Student: A phenylalanine on a strand lies amid this binding site, along with an acidic loop and a helical patch. The target is a thioredoxin fold domain-containing protein from Chitinophagaceae: MAAAKILKKPLMLDFTGINCVNCREFESKIWVNGEVMKRMKNDFVVASLFCDYDDEELPDTEKFYSDLLGAKVETVGDKNEHFQQKLIRASGQPNYVFINTDEKLLAPQGYGYDATKGPQDFIDNLEKVKAAFLK

The starting binder is an antibody Fv: VH: EVQLVQSGAEVKKPGSSVKVSCKASGYTFTRFAMHWVRQAPGQGLEWIGYIKPNKGTTKYAQKFQGRVTLTSDKSTSTAYMELSSLRSEDTAVYYCARVLSGGIPLDVWGQGTTVTVSS VL: DIQMTQSPSSLSASVGDRVTITCRASEHSATLLSWYQQKPGKVPKLLIYNLFSLLEGVPSRFSGSGSGTDFTLTISSLQPEDVATYYCQHVYKSVRTFGQGTRLEIK

Predicted starting complex, target first:
């Protein structure tokens, strides 16, 4: 958030996973495109949020039961998964969620994996989000 | 300030074992996995494995499976790496390292422990 | 375990040059790639994580890119203090694999 406010750029929240096959496939198909990468690097603050990351536990005071997940949130990965559900009410990764510097959604839905879509579809989405951010 | 302080240099004979310690301070030891990496003289970095101190869960690189044992002591915030059946090619600097908070890469490194295996 | 191959093994360049170091994985892999800098006699220092994210305090002349099996570290304008060995690291199924390193020197 701080970097996004200083640079006056939208946040791209990359809800992903260490062991997520579709996440890797999305990246190998979409992120390799130079026009995608140029936009991600220059026009957004990108934060990758790994939903299966359990190498770090939350402090005991931050652990809680999530009604959204139907489970206890104990790890940083659980917190990221809870946050995805809180923002867009959808499970599953990859999912790209776009927010402004006040943590408000710039698009009503996350951008998920769709094998029928390619780099231009993602570029179109990024341009739409950028236009929404400027309003 | 997060710090990892390792035990001193070791000189060992082939066939013996070495146990290197890594004492953590500045954070809650049981909340983070501890990784081990080595570097032979003039060579690159080689990942050995990790331990998650809370439950003692370990994972090892295939090359070291069967020869390495990672342990920890929660009461002293100390991780240990034991390497058995030492050979001359095990001569290296051994590092402990902790993941970046909220991330996956290795951010905080111990100062390294030189292990020399010579006949 | 995944194998990581860096190229070149060593590189000599002039101050101000654009420097490119590549890293190739033996299998299709993803943005779990990091780059480390190690100066002689020092511990490794993290530069870039999650493919292209710079760690706080890392100069903006460093950048990362790539995906699939091919990844690149770029130094846009080489400085004298950039003399070091550079390592890529990939994570696959919780296993970490380093590239063999690229030694960068000033001409």
């Amino acid at each position: 958030m701080a970097a996004a406010k200083i640079l006056k750029k939208p946040l791209m929240l990359d809800f992903t996973g260490i062991n997520c096959v579709n996440c890797r496939e999305f990246e190998s198909k979409i992120w390799v495109n130079g026009e995608v990468m140029k936009r991600m690097k220059n026009d957004f603050v990108v934060a990758s949020l790994f939903c299966d990351y359990d190498d770090e536990e939350l402090p005991d005071t931050e652990k809680f039961y999530s009604d959204l997940l139907g489970a206890k949130v104990e790890t940083v990965g659980d917190k990221n998964e809870h946050f995805q559900q809180k923002l867009i009410r959808a499970s599953g990764q990859p999912n790209y969620v776009f927010i402004n510097t006040d943590e408000k959604l710039l698009a009503p839905q996350g951008y998920g994996y769709d094998a029928t879509k390619g780099p231009q579809d993602f570029i179109d989405n990024l341009e739409k989000v950028k236009a929404a951010f400027l309003k | 300030e997060v710090q990892l302080v390792q035990s001193g240099a070791e000189v060992k004979k082939p066939g013996s074992s070495v146990k290197v310690s890594c004492k953590a301070s500045g954070y809650t030891f049981t909340r983070f996995a501890m990784h081990w990496v080595r570097q032979a003289p003039g060579q690159g970095l080689e990942w050995i494995g990790y331990i998650k101190p809370n439950k003692g869960t370990t994972k090892y690189a295939q090359k070291f499976q069967g020869r390495v044992t990672l342990t920890s002591d929660k009461s002293t915030s100390t991780a240990y790496m034991e390497l058995s059946s030492l050979r001359s090619e095990d001569t290296a600097v051994y590092y402990c390292a902790r993941v970046l908070s909220g991330g996956i890469p290795l951010d905080v490194w111990g100062q390294g422990t030189t292990v020399t295996v010579s006949s | 375990d995944i194998q990581m191959t860096q190229s070149p093994s060593s590189l000599s360049a002039s101050v101000g040059d654009r420097v490119t170091i590549t890293c190739r994985a033996s299998e299709h892999s993803a943005t779990l790639l990091s780059w480390y800098q190690q100066k002689p006699g020092k511990v490794p220092k993290l530069l870039i994580y999650n493919l292209f994210s710079l760690l706080e305090g890392v100069p903006s002349r460093f950048s990362g890119s790539g995906s699939g099996t091919d990844f690149t570290l770029t130094i846009s304008s080489l400085q004298p203090e950039d003399v070091a060995t550079y390592y890529c690291q990939h994570v696959y199924k919780s296993v970490r694999t380093f590239g063999q390193g690229t030694r960068l020197e000033i001409k």

How do they meet?

Tutor: That residue, Phe50, touches H:Ile104 and L:Leu32. H: and L: mark the heavy and light chains, target residues have no prefix, and numbering is sequential along each chain. The heavy chain covers the acidic loop, Asp54 to Glu57, while the light chain meets the helices around Trp31. All structures and binding changes here are computed predictions, unconfirmed by measurement.

Student: What does H:G103Q/L:K93E do?

Tutor: In CDR-H3, the backbone of H:Gly103 hydrogen-bonds to Tyr53, and in CDR-L3, L:Lys93 grazes Asn19. Predicted affinity rises, and this mutant becomes the incumbent, the design that further mutations build on. Both contacts persist unchanged, so they don't explain the gain.

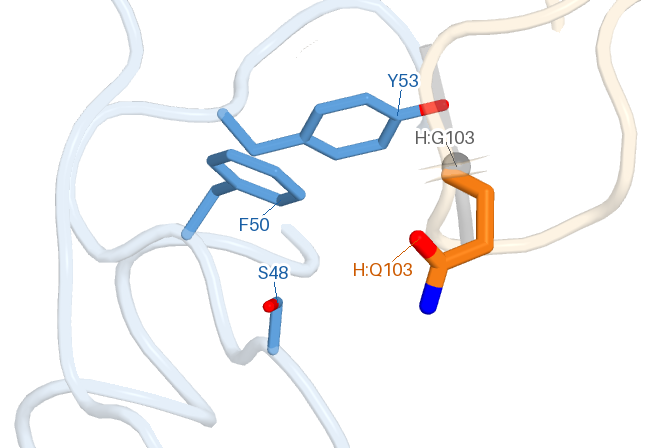
H:G103Q is shown near Ser48, Phe50 and Tyr53, with the old residue gray, the new one orange and target residues blue. The close-ups each come from a single predicted structure, whose polar contacts are dashed; the discussion ignores those that don't recur across predictions.

Student: And L:T31R/L:N50G?

Tutor: L:Thr31 hydrogen-bonds to Glu27 and rests against Trp31, while L:Asn50 touches Phe50. The modelled interaction gets weaker. The arginine forms salt bridges with Asp14 and Glu27 but approaches Arg24, the glycine gives up Phe50, and L:Phe52 loses Met40 and Val46. Repulsion and lost packing may outweigh the new bridges.

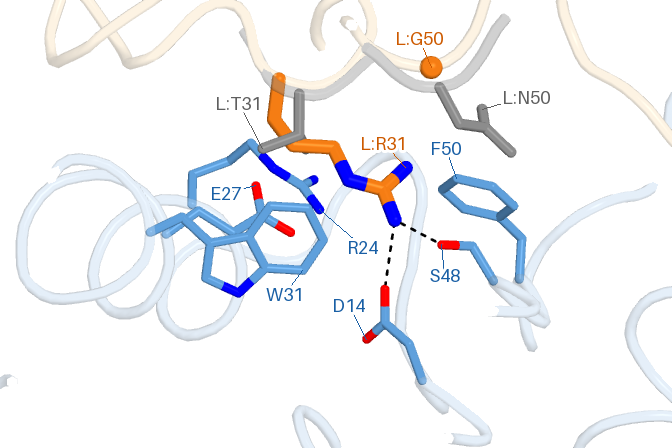
L:T31R/L:N50G is shown with Asp14, Arg24, Glu27, Trp31 and Phe50.

Student: What about H:G102E alone?

Tutor: H:Gly102 hydrogen-bonds to Glu56 through its backbone. Predicted affinity falls sharply. The glutamate bonds to Asn80 and the Phe50 backbone and touches Tyr53 and Val76, but the Glu56 bond is gone. Tucking a negative charge beside an acidic loop is probably costly.

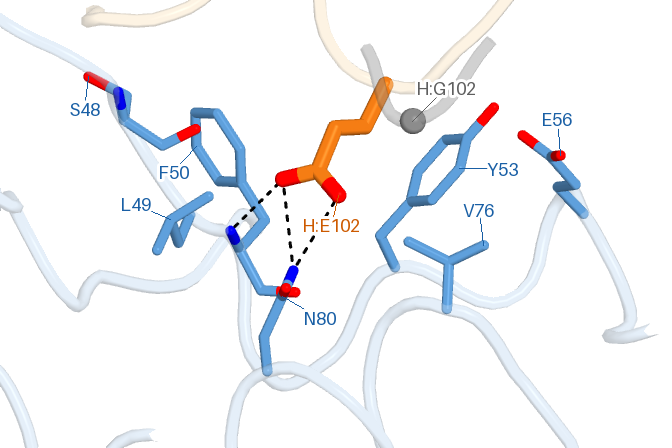
H:G102E is shown with Phe50, Tyr53, Glu56, Val76 and Asn80.

Student: How does H:G102S/H:Q103L fare?

Tutor: The old residues make backbone hydrogen bonds to Glu56 and Tyr53, respectively. This mutant is expected to be a weaker binder. Both bonds survive, and L:Ala30 even gains contact with Glu27, so the contacts leave the loss unexplained.

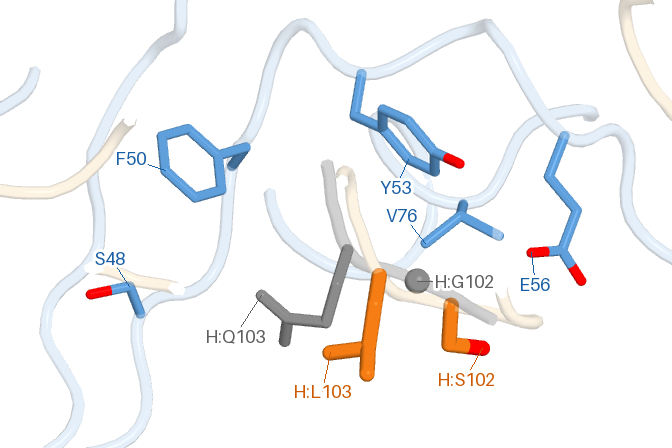
H:G102S/H:Q103L is shown with Ser48, Phe50, Tyr53 and Glu56.

Student: What happens with H:R31S/L:L32F/L:S94A?

Tutor: H:Arg31, in CDR-H1, forms a salt bridge with Glu56, bonds to the Glu57 backbone and lies along Leu58 and Pro59. L:Leu32, in CDR-L1, touches Ile18, Arg24 and Phe50, and L:Ser94 brushes Ile18 and Asn19. Predicted affinity falls. The new serine keeps only the Glu57 bonds, the phenylalanine keeps only Phe50, and the alanine has no lasting partner. Thinner packing is a plausible cause.

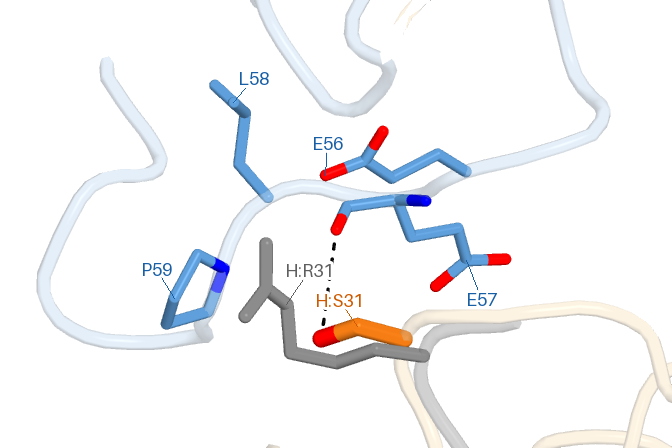
H:R31S is shown with Glu56, Glu57, Leu58 and Pro59.

Student: And H:S101P/H:Q103G?

Tutor: H:Ser101 hydrogen-bonds to Glu56, and the H:Gln103 backbone to Tyr53. Here the modelled interaction gets much weaker. The glycine retains Tyr53, but the proline hardly reaches Glu56, and L:Phe52 loses Lys41. Proline cannot donate a hydrogen bond and may distort the loop, though undoing the earlier glutamine mutation could also contribute.

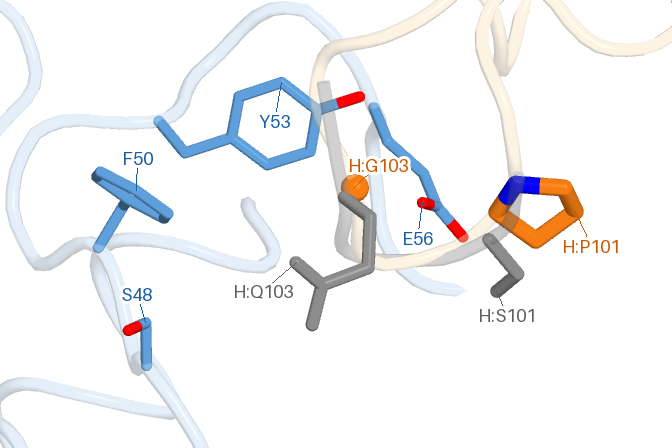
H:S101P/H:Q103G is shown with Ser48, Phe50, Tyr53 and Glu56.

Student: What comes of H:V99I/H:G102D/L:S94L?

Tutor: H:Val99 skims Tyr53 and Asp55, H:Gly102 bonds to Glu56, and L:Ser94 lightly meets Ile18 and Asn19. The mutant is expected to be a far weaker binder. It cannot be placed reliably on the target, so there are no new contacts to interpret. An acid at H:102 is again a suspect, although this mutant doesn't isolate it.

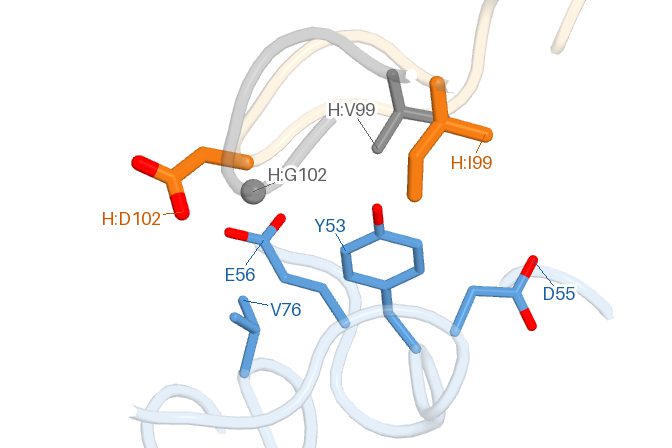
H:V99I/H:G102D is shown with Tyr53, Asp55, Glu56 and Val76.

Student: What does H:R31S do by itself?

Tutor: It replaces the arginine that spans Glu56 to Pro59. Predicted affinity is about unchanged, and the incumbent stays. Serine preserves the bonds to the Glu57 backbone while losing the salt bridge and packing, which therefore seem dispensable. The earlier loss with H:R31S/L:L32F/L:S94A probably involves its light-chain mutations.

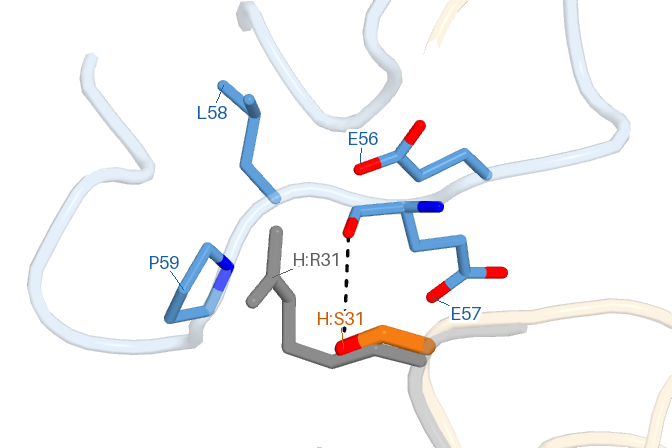
H:R31S is shown beside the target stretch from Glu56 to Pro59.

Student: How about H:G102Q/L:L32T?

Tutor: The glycine bonds to Glu56, and the leucine meets Ile18, Arg24 and Phe50. The modelled interaction holds roughly level, so neither mutation is kept. The binder shifts, with the glutamine bonding to Asn80 and the Phe50 backbone, and the threonine to the Ile18 backbone. H:Lys55 gains a salt bridge to Glu74, while H:Ser101 loses its Glu56 bond. Glutamine reaches much the same spot as glutamate, which supports charge as the trouble with H:G102E, though the second mutation and the shift blur the comparison.

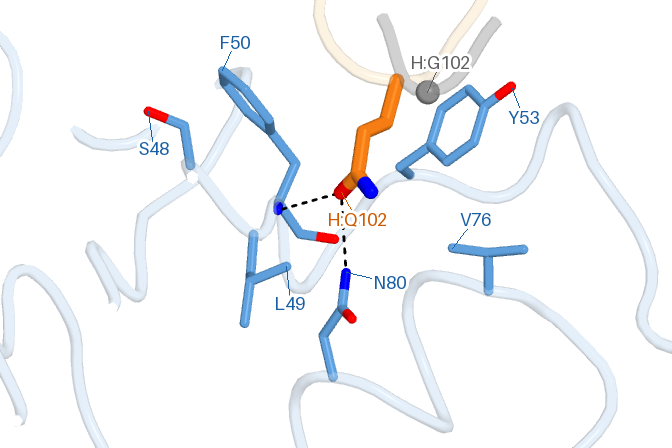
H:G102Q is shown with Phe50, Tyr53 and Asn80, with the old binder laid onto the new pose.

Student: And H:A33Y/H:S101E/H:I104F?

Tutor: H:Ala33 pairs backbones with Asp55, H:Ser101 bonds to Glu56, and H:Ile104 sits against Ile18 and Phe50. Predicted affinity falls. The tyrosine adds hydrogen bonds to Asp54, but the glutamate puts a like charge beside Glu56 and the phenylalanine loses Ile18. Those costs may mask any benefit from the tyrosine.

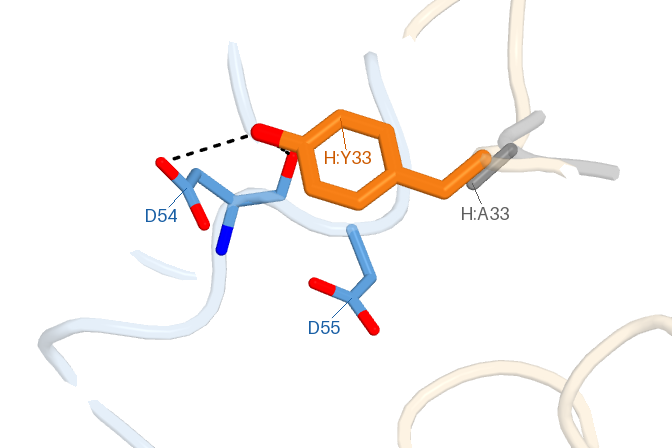
H:A33Y is shown with Asp54 and Asp55.

Student: What follows from H:S101N/L:L32R/L:F52L?

Tutor: The serine bonds to Glu56, and the leucine touches Ile18, Arg24 and Phe50. L:Phe52, in CDR-L2, nestles among Trp31, Met37, Met40, Lys41 and Val46. The modelled interaction gets far weaker. The asparagine scarcely meets Glu56. The arginine bridges to Asp14 and Glu27 but lies near Arg24, as with L:T31R. The new leucine reaches only Met37 and Lys41, probably too small for this largely hydrophobic patch. Any of these could contribute.

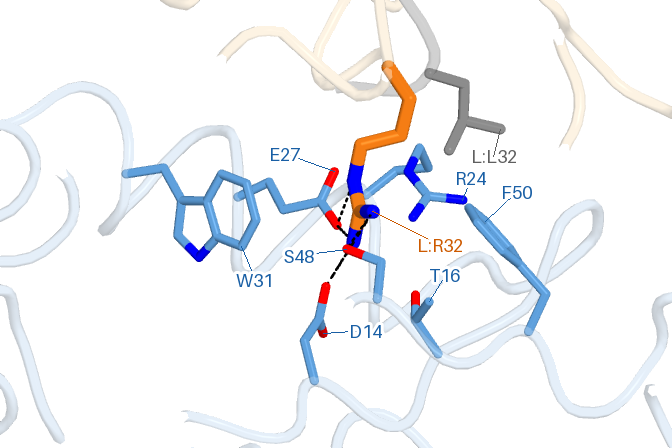
L:L32R is shown with Asp14, Arg24, Glu27, Trp31, Ser48 and Phe50.

Student: What about H:G102S/L:F52Y?

Tutor: The glycine bonds to Glu56, and the phenylalanine fills that same patch. A weaker binder is expected. Serine keeps the backbone bond, but tyrosine loses Trp31, Met40 and Val46. Its hydroxyl may suit the greasy surface poorly, yet H:G102S also appears in another mutant with lower predicted affinity, so the blame is uncertain.

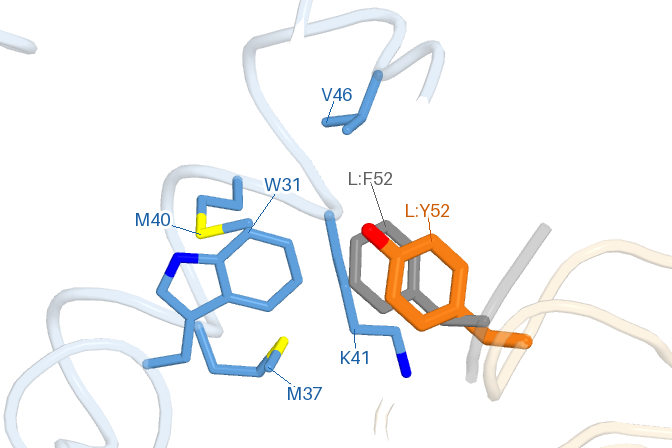
L:F52Y is shown with Trp31, Met37, Met40, Lys41 and Val46.

Student: And H:K52N?

Tutor: In the incumbent, this CDR-H2 lysine lies against Asp54 and forms a salt bridge with it. The modelled interaction gets stronger, making this the new incumbent. The asparagine hydrogen-bonds to Asp55, as does H:Tyr50, although H:Ala33 loses its backbone bond there. A shorter side chain may let the acidic loop settle more comfortably.

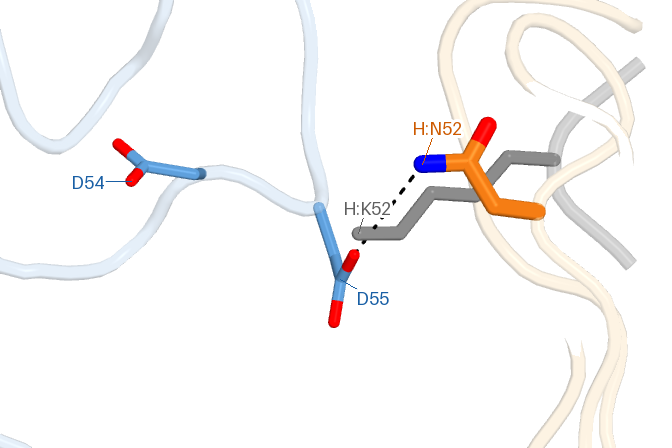
H:K52N is shown with Asp54 and Asp55.

Student: How does H:N54K/L:A30L/L:S94R fare?

Tutor: H:Asn54 hydrogen-bonds to Glu57, L:Ala30 has no stable partner, and L:Ser94 only brushes Ile18 and Asn19. Predicted affinity rises, and all three mutations enter the incumbent. L:Arg94 forms salt bridges with Asp54 and Asp55, bonds to Asn19 and the Asp52 backbone, and leans on Ile18. H:Lys54 pairs with Glu57 despite nearby Lys63, while L:Leu30 just grazes Arg24. Elsewhere, H:Lys55 gains a bridge to Asp54, and H:Tyr50 and H:Asn52 release Asp55. Matching the loop's negative charge likely helps, but no single mutation can take the credit.

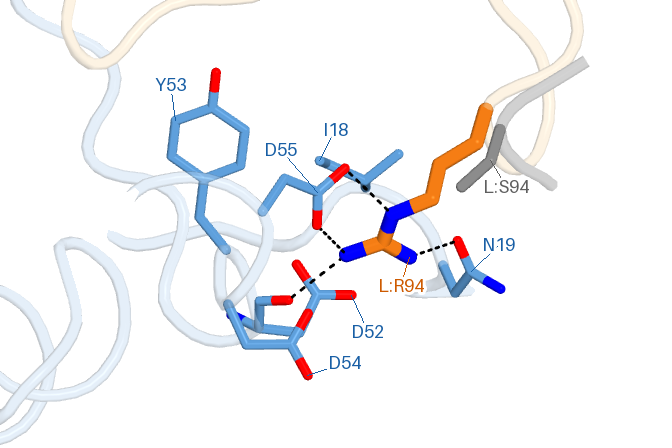
L:S94R is shown with Ile18, Asn19, Asp52, Asp54 and Asp55.

Student: What does H:F32Y do?

Tutor: H:Phe32 rests its ring against Glu56. Predicted affinity stays about the same, and the incumbent stands. Tyrosine keeps that contact and adds a hydrogen bond, which perhaps only replaces one to water.

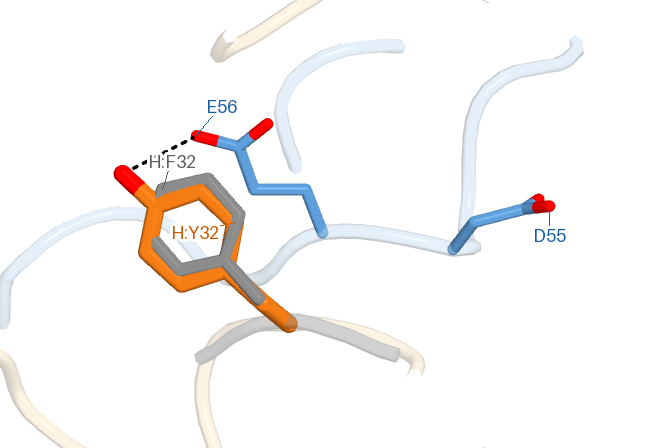
H:F32Y is shown with Asp55 and Glu56.

Student: And H:Q103H/L:S29L/L:L32V?

Tutor: In this incumbent, H:Gln103 bonds to the Ser48 backbone as well as Tyr53. L:Ser29 skims Arg24 and Ser28, and L:Leu32 touches Arg24 and Phe50. The mutant is expected to be a weaker binder. Histidine loses Ser48, valine keeps only Phe50, and the new leucine hardly reaches Arg24. The missing bond or the reduced packing could be responsible.

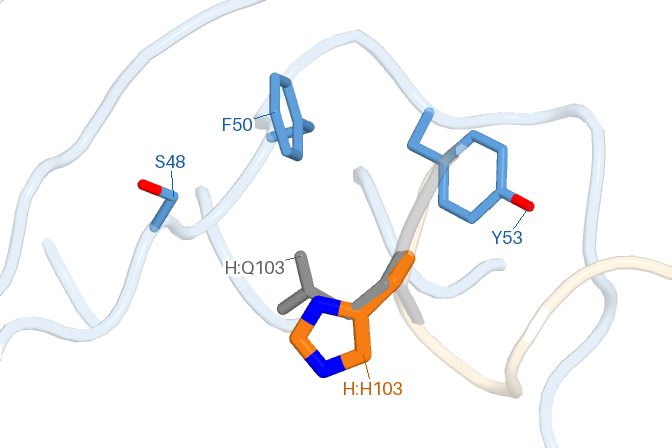
H:Q103H is shown with Ser48, Phe50 and Tyr53.

Student: Which design comes out best overall?

Tutor: The one carrying H:K52N/H:N54K/H:G103Q and L:A30L/L:K93E/L:S94R. It is expected to be a far stronger binder than the start, and its interface is confidently predicted: VH: EVQLVQSGAEVKKPGSSVKVSCKASGYTFTRFAMHWVRQAPGQGLEWIGYINPKKGTTKYAQKFQGRVTLTSDKSTSTAYMELSSLRSEDTAVYYCARVLSGQIPLDVWGQGTTVTVSS VL: DIQMTQSPSSLSASVGDRVTITCRASEHSLTLLSWYQQKPGKVPKLLIYNLFSLLEGVPSRFSGSGSGTDFTLTISSLQPEDVATYYCQHVYERVRTFGQGTRLEIK

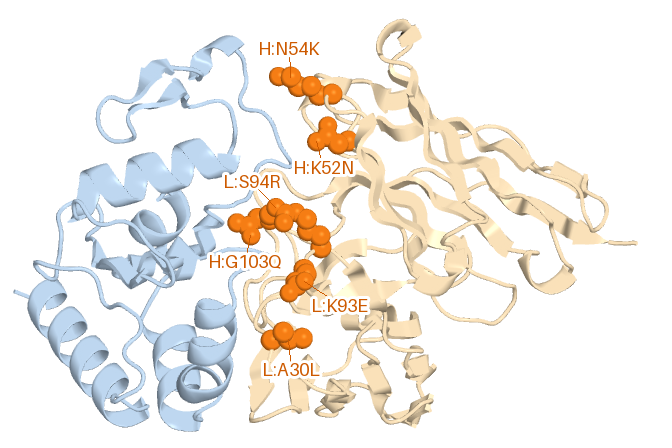
The whole final complex is shown with the target pale blue, the binder pale orange and side chains that differ from the start as orange spheres.

Student: So what does this target want from a binder?

Tutor: The predictions favor positive side chains around the acidic loop, at L:94, H:54 and H:55. Placement matters, since neutral asparagine beats lysine at H:52 and the charge at H:31 seems optional. In CDR-H3, they favor serine at H:101 and glycine at H:102 facing Glu56, with glutamine at H:103 reaching Ser48.

They also favor hydrophobic residues that fit: H:Ile104 against Ile18 and Phe50, L:Leu32 against Phe50, and L:Phe52 among Met37, Met40 and Val46. Small, polar L:Thr31 suits Glu27. They disfavor acids at H:101 or H:102, proline at H:101, and arginine at L:31 or L:32 near Arg24. Of those warnings, only glutamate at H:102 rests on a lone mutation; the others are inferred from combined mutants.